Student: The target is a DUF4326 domain-containing protein from Pseudomonadota.

Target sequence: MDKPKRIQLSRAKGWRMPPNTVKVDRTTKWGNPFVPGKPAPFGPTKGAIVADKRHAFVLFRSLAPLDAKLVAAARAELAGRNLACWCGKPDPYEDACHAAVLLELANAEEVAVLKEAIGG

Starting minibinder: SRRRQARLSIKKHRAYWRRIYRRLMAKASDDERSEIEGWYRRKLRMTRRDLMEIYGLSDEEYDELAAQ

A model of the two together, with the target as the first chain:
């Protein structure tokens, strides 16, 4: 049984979205809300400028699991599906892409301790 | 300055996680306390690693800034 994967979007001629795949780039509601060069919209450093793509990824990875609405939506809509974004091919050791965070949130067993919403 | 920004970020992150930790522990059953403690320790460890990477800090620099 194939596990859901992170897919790299392509503009190449003839490229097509694989079956059972959801686009999660910044044009969708699934985009990383932390944008290089812009203030962080929430979290411990709300208002501080996000320095670069790595910083944006780190903030999302750290805070997304605490967003009960996002986690519930990811589990309802993304579980078992591949997730596509423009980030480069997944690194075999670490895929520093917000889509990798969403894959984990959507498919991981829920931790009972954090079931209740953490405001934010 | 970059050093000032790093110090502020360290303090804000640690305070943010502590606030969540305290709220979770206030509502926790005895069975849940160990899991919350594990989560909190992991969050602090991950935050240290992440902020050291973002701000280019050595272990010694992080410890110095966190102690201020």
């Amino acid at each position: 049984m194939d596990k859901p994967k992170r897919i790299q979007l392509s503009r190449a001629k003839g490229w097509r979205m694989p079956p059972n795949t959801v686009k999660v780039d910044r044009t969708t509601k699934w985009g990383n809300p932390f944008v290089p060069g812009k203030p962080a919209p929430f979290g411990p450093t709300k208002g501080a400028i996000v320095a670069d793509k790595r910083h944006a990824f780190v903030l999302f990875r750290s805070l997304a699991p605490l967003d009960a609405k996002l986690v519930a939506a990811a589990r309802a809509e993304l579980a078992g599906r591949n997730l596509a974004c423009w980030c480069g091919k997944p690194d075999p050791y670490e895929d520093a892409c917000h889509a990798a965070v969403l894959l984990e949130l959507a498919n991981a067993e829920e931790v009972a301790v954090l079931k209740e919403a953490i405001g934010g | 300055s970059r050093r000032r920004q790093a110090r502020l970020s360290i303090k804000k992150h640690r305070a943010y996680w502590r606030r969540i930790y305290r709220r979770l522990m206030a509502k926790a059953s005895d069975d849940e306390r160990s899991e919350i403690e594990g989560w909190y320790r992991r969050k602090l460890r991950m935050t240290r690693r992440d902020l050291m990477e973002i701000y280019g800090l050595s272990d010694e620099e992080y410890d110095e800034l966190a102690a201020q």

Tutor: Every structure and binding outcome here is computed, and none is measured.

Student: Would the K12Q, E35Q mutant be a stronger or weaker candidate for binding?

Tutor: Much weaker, the prediction says. The binder's Lys12 grazes the target's Pro44, and its Glu35 grazes the target's Val113. With both charges removed, no reliable binding arrangement emerges. Such light contacts don't explain so large a loss.

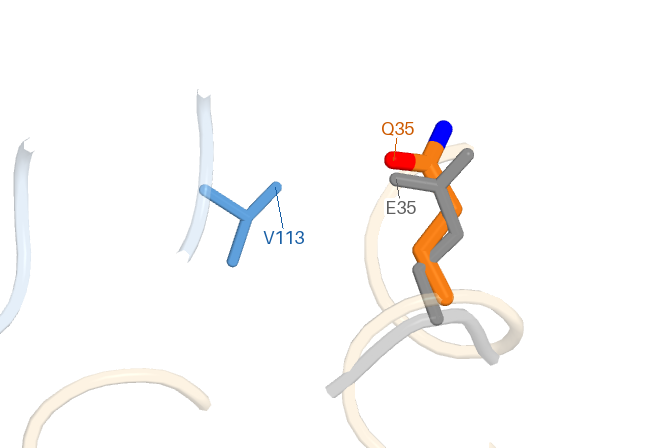
E35Q beside the target's Val113, with the old side chain gray, the new one orange and target residues blue. These views use one predicted model apiece and draw its polar contacts as dashes; the text follows the consensus of the predictions, so the two can differ.

Student: What happens to binding with D50E and E53I?

Tutor: Predicted binding falls sharply. On the binder's second helix, Asp50 rests against the target's Val58 and forms a salt bridge with its Arg61, while Glu53 pairs with its Arg54. Lengthening one acid and making the other hydrophobic may upset this charge pairing, and the mutant finds no dependable placement.

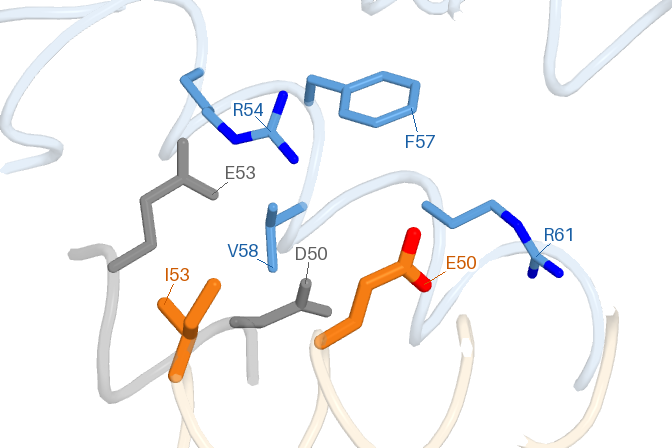
D50E and E53I with the target's Arg54, Phe57, Val58 and Arg61.

Student: Where does Y16Q with I54M stand against the starting design?

Tutor: Far behind in predicted binding. Tyr16, on the binder's first helix, lies against the target's Gly43, Pro44 and Leu63, and binder Ile54 meets the target's His55 and Val58. Giving up an aromatic ring and a branched side chain could spoil either patch, and the docking becomes uncertain.

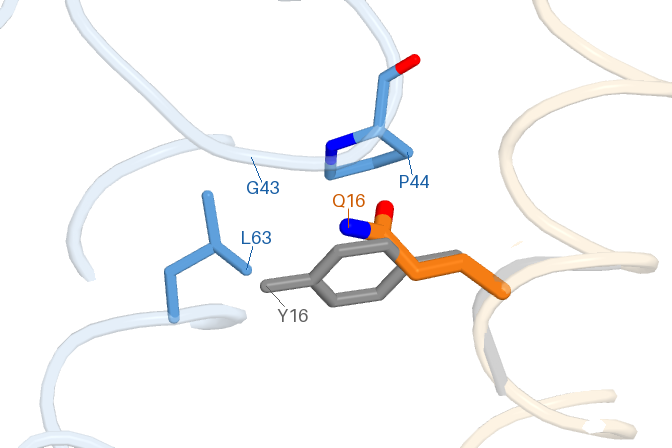
Y16Q laid onto the earlier pose, near the target's Gly43, Pro44 and Leu63.

Student: Is Q5R with I54V harmful or helpful to the complex?

Tutor: Helpful, as modelled, so both replacements carry forward. Binder position 5 has no lasting contact before or after. Val54 keeps isoleucine's contacts with the target's His55 and Val58, and binder Lys12 now settles against target Thr45. The smaller branched side chain may let the helix seat better, though the two replacements' effects can't be separated.

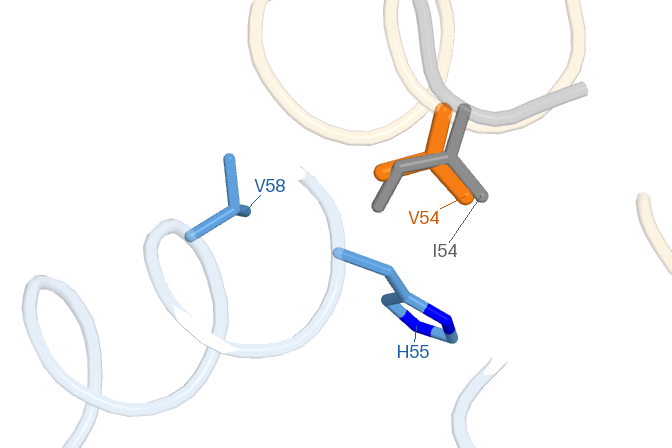
I54V against the target's His55 and Val58.

Student: Do I36L and K43F tighten or loosen the modelled complex?

Tutor: They loosen it greatly, leaving no trustworthy pose. In the best design so far, Ile36 leans on the target's Val113, and Lys43 hydrogen-bonds to the backbone of the target's Ser62. Phenylalanine's ring can't make that bond, and leucine branches differently, so either could matter.

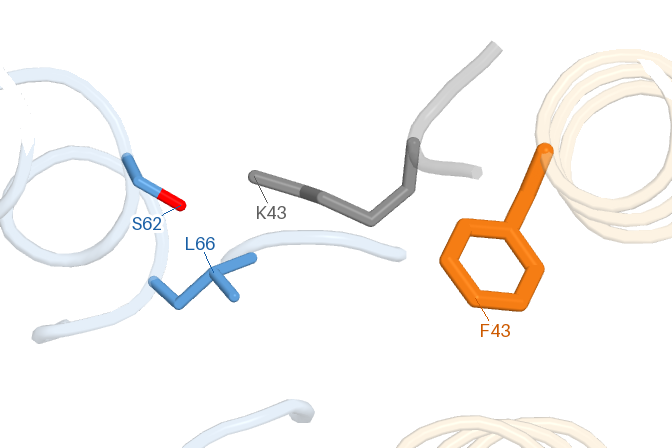
K43F laid onto the earlier pose, near the target's Ser62 and Leu66.

Student: Would R23H with V54K make a stronger or weaker candidate?

Tutor: A much weaker one, by prediction, with no settled placement. Binder Arg23 hydrogen-bonds to the backbone of target Ala117, which histidine may be too short to reach. Lysine at 54 would put a positive charge against the target's Val58 and close to its Arg54, probably a poor exchange for valine.

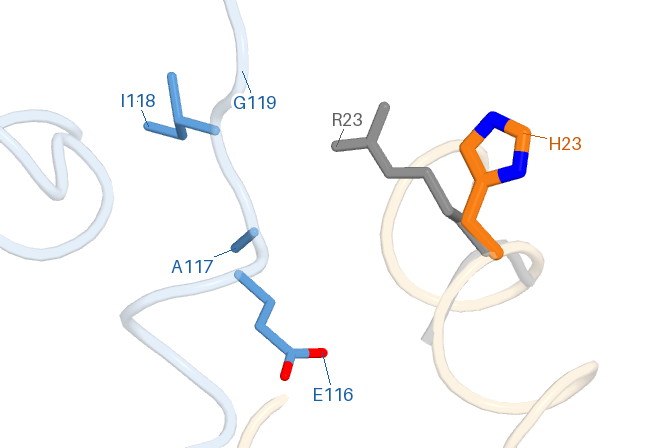
R23H laid onto the earlier pose, near the target's Glu116, Ala117, Ile118 and Gly119.

Student: What do K27F and D50T do to binding?

Tutor: Computed binding drops steeply, and the pose becomes unreliable. Binder Lys27 has no regular partner on the target, whereas Asp50 meets the target's Val58 and Arg61. Threonine can't form a salt bridge, which makes it the likelier culprit.

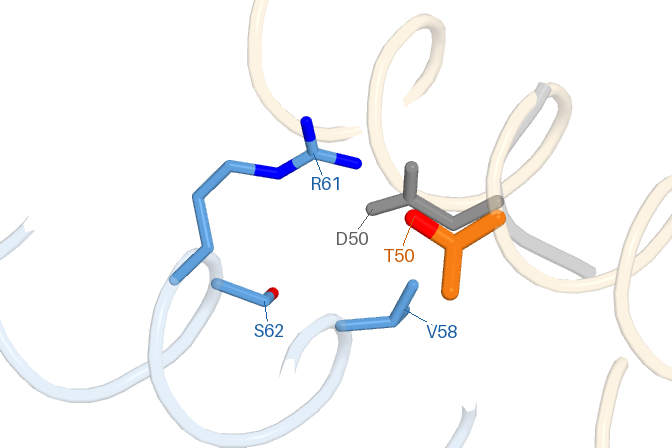
D50T laid onto the earlier pose, near the target's Val58, Arg61 and Ser62.

Student: How does K27Q with E35L compare with the best design so far?

Tutor: It trails far behind in predicted binding. Binder Lys27 has no contact to lose, and Glu35 now rests on the target's Val113. Leucine might seem a natural neighbor for valine, yet no convincing complex forms, and the contacts don't say why.

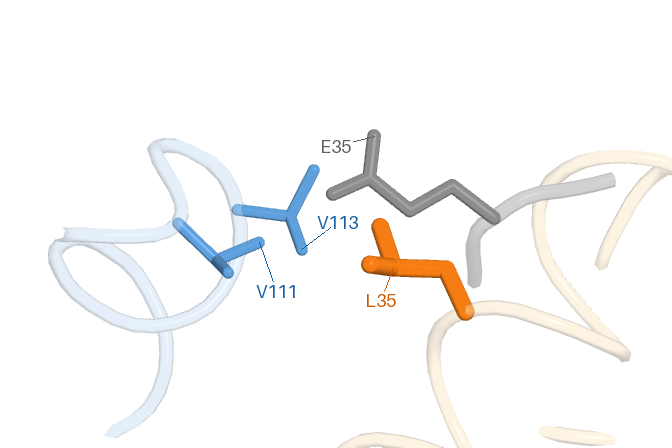
E35L laid onto the earlier pose, near the target's Val111 and Val113.

Student: Are H13D and L24S helpful or harmful?

Tutor: Harmful in the prediction, and the binder shifts position. Its His13 lies on the target's Pro44, but Asp13 only brushes target Leu66. Its Leu24 skims the target's Val113, while Ser24 skims Glu109, Ala112 and Val113. A small acid is probably a poor substitute for a ring against proline.

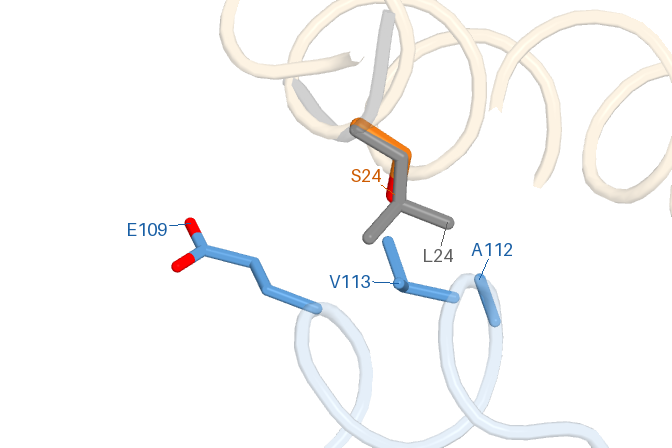
L24S near the target's Glu109, Ala112 and Val113, with the old binder laid onto the new pose.

Student: Does the modelled complex tighten or loosen with Y16M and E53F?

Tutor: It loosens a great deal and rearranges. Binder Met16 meets the target's Pro65 in place of Gly43, Pro44 and Leu63. Binder Phe53 lies on the target's His55 and Val58, giving up the salt bridge to Arg54. The new hydrophobic contacts apparently don't repay what is lost.

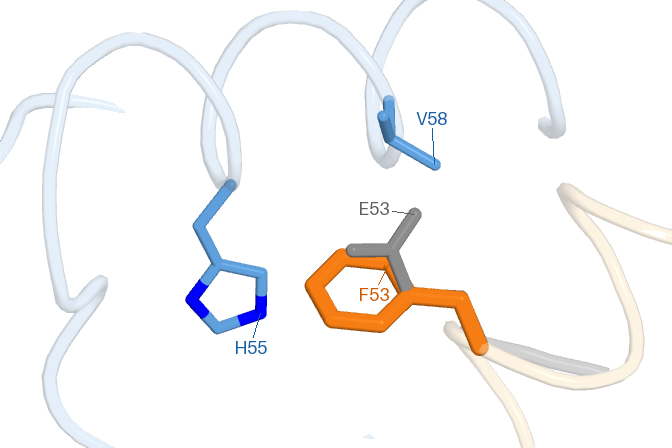
E53F near the target's His55 and Val58, with the old binder laid onto the new pose.

Student: Is the L24V, E53D mutant a stronger or weaker candidate?

Tutor: Far weaker, the model suggests, again in a different pose. The binder loses Leu24's light touch on target Val113 and Glu53's salt bridge with target Arg54, and neither shorter side chain finds a stable partner. Keeping the negative charge doesn't by itself preserve the pairing.

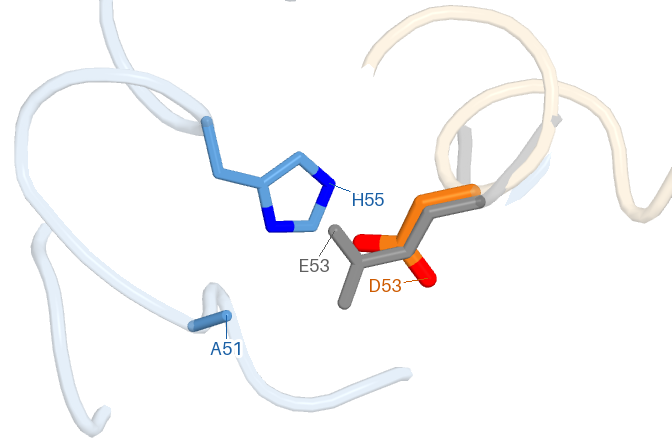
E53D near the target's Ala51 and His55, with the old binder laid onto the new pose.

Student: What happens to binding if E35M and K43E go in?

Tutor: It is predicted to decrease greatly, with no clear docking. Methionine removes the binder's charge beside target Val113, and glutamate can't donate Lys43's hydrogen bond to the target's Ser62 backbone. Reversing that charge may also repel a backbone oxygen.

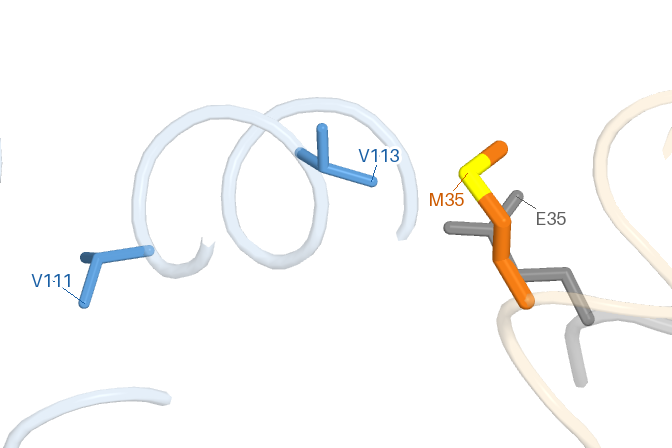
E35M beside the target's Val111 and Val113.

Student: Where does H13F with E53S stand?

Tutor: Far ahead in predicted binding, and both replacements carry forward. Where His13 meets just the target's Pro44, Phe13 also reaches Thr45, Leu59 and Leu63, plausibly filling a largely nonpolar patch. Binder Ser53 trades the salt bridge to target Arg54 for a hydrogen bond. The credit belongs to the pair.

Nearby, binder Tyr16 exchanges target Gly43 for Leu66, and binder Trp17 leaves target Leu63. Lys43's bond to the target's Ser62 also disappears, so it seems dispensable.

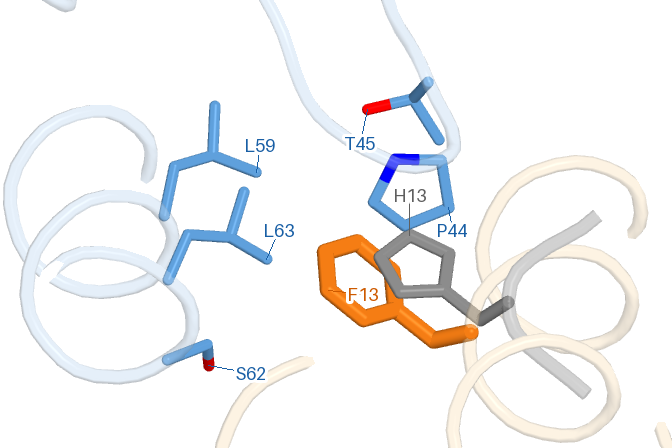
H13F among the target's Pro44, Thr45, Leu59, Ser62 and Leu63.

Student: Do S9E and I20V help or harm the complex?

Tutor: Neither; the prediction is roughly neutral, so they aren't kept. Binder Ser9 only grazes target Thr45, while Glu9 lies against Thr45 and His55 and hydrogen-bonds to the histidine. Binder Val20 loses isoleucine's faint contact with target Leu66. The effects may cancel, or both may be small.

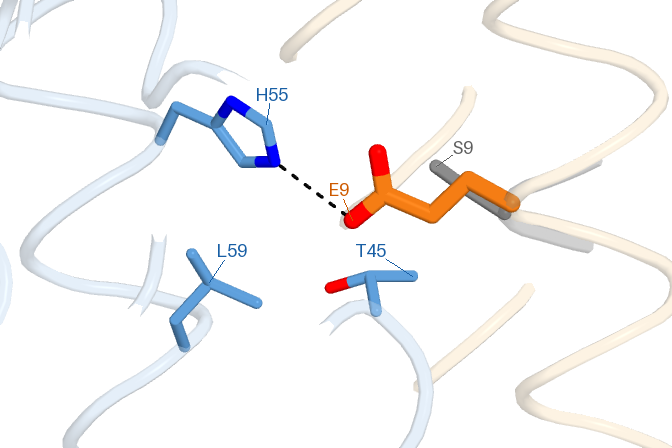
S9E with the target's Thr45, His55 and Leu59.

Student: Do M46E and R49H tighten or loosen the modelled complex?

Tutor: Neither; it is about unchanged, and the best design so far stays. Binder Glu46 gives up methionine's contact with target Ser62. Binder His49 just brushes target Arg54, where arginine has no steady partner. Both positions appear peripheral.

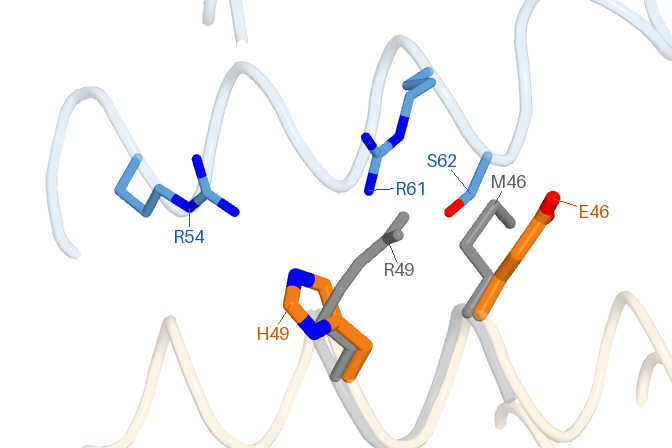
M46E and R49H near the target's Arg54, Arg61 and Ser62.

Student: Would E35K with D50Q be a stronger or weaker candidate?

Tutor: Much weaker, as computed, with no credible pose. Binder Asp50 now bridges to both Arg54 and Arg61 of the target, which neutral glutamine can't do. Binder Glu35 only skims target Val113, but reversing its charge too may further disfavor approach to those arginines.

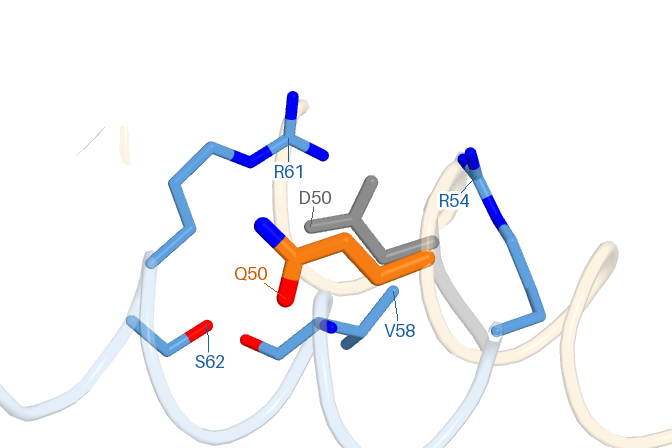
D50Q laid onto the earlier pose, near the target's Arg54, Val58, Arg61 and Ser62.

Student: How does binding respond to Y16W and L24V?

Tutor: The prediction falls a long way. Binder Trp16 touches the same target residues as tyrosine: Pro44, Leu63 and Leu66. Binder Val24 loses leucine's contact with target Glu116 and merely grazes Leu114. The larger ring may fit less well, or valine may weaken the helix, but the contacts leave this unresolved.

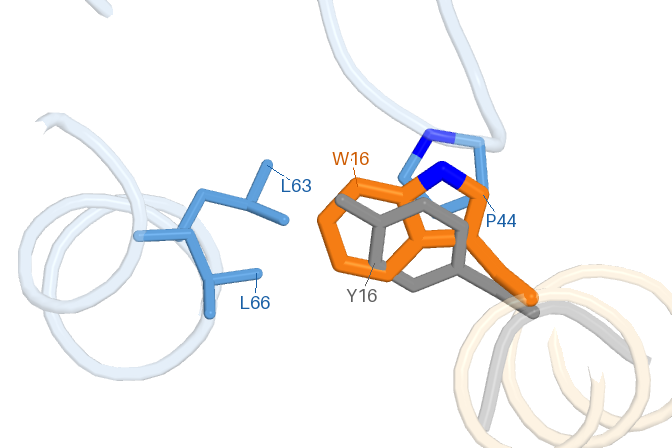
Y16W against the target's Pro44, Leu63 and Leu66.

Student: Where does R49Y with D50E stand against the best design so far?

Tutor: Far behind in modelled binding. Binder Tyr49 adds only a light touch on target Arg54, and binder Glu32 gains contact with target Val113. Glu50 keeps the target's Val58 and Arg61 and hydrogen-bonds to its Ser62, but loses the salt bridge to Arg54. Aspartate's length seems to matter as well as its charge.

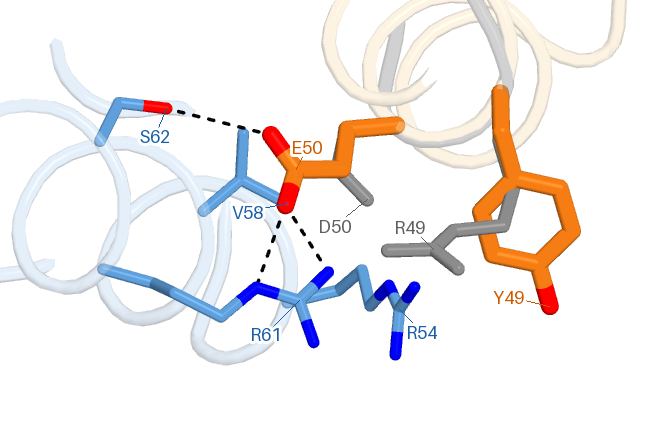
D50E and R49Y with the target's Arg54, Val58, Arg61 and Ser62.

Student: Which design is best overall?

Tutor: The one with Q5R, H13F, E53S and I54V. It is predicted to bind far better than the start, with a confidently modelled interface.

Final sequence: SRRRRARLSIKKFRAYWRRIYRRLMAKASDDERSEIEGWYRRKLRMTRRDLMSVYGLSDEEYDELAAQ

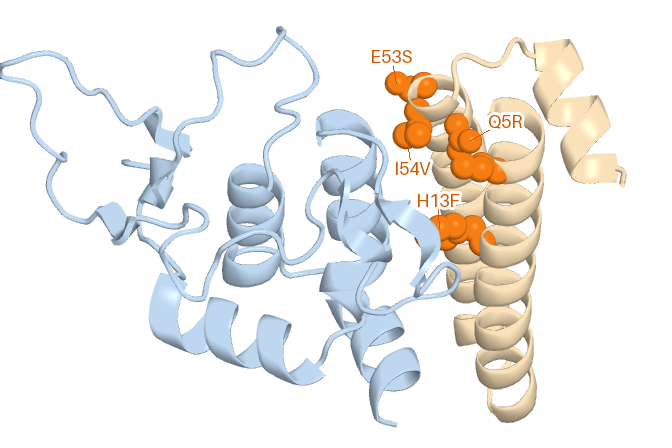
The final complex, with the target pale blue, the binder pale orange and side chains that differ from the start as orange spheres.

Student: What does this target want from a binder?

Tutor: The predictions favor aromatic rings on the first helix, with Phe13, Tyr16 and Trp17 together covering the target's Pro44, Thr45, Leu59, Ser62, Leu63 and Leu66. On the second helix, they favor a short acid at 50 to pair with the target's Arg54 and Arg61, a small hydrogen-bonding serine at 53 for its Arg54, and a compact valine at 54 against its His55 and Val58. At the edges, binder Lys12 meets the target's Pro44 and Thr45, Leu24 its Glu116, and Trp39 its Val113.

They disfavor replacing the binder's Tyr16 or Asp50, even with close relatives, or putting long side chains at 54. Mutants that alter its Glu35 or Lys43, or shorten its Leu24, also all fare worse, for less clear reasons. Because replacements always come in pairs, each single-position preference remains an inference.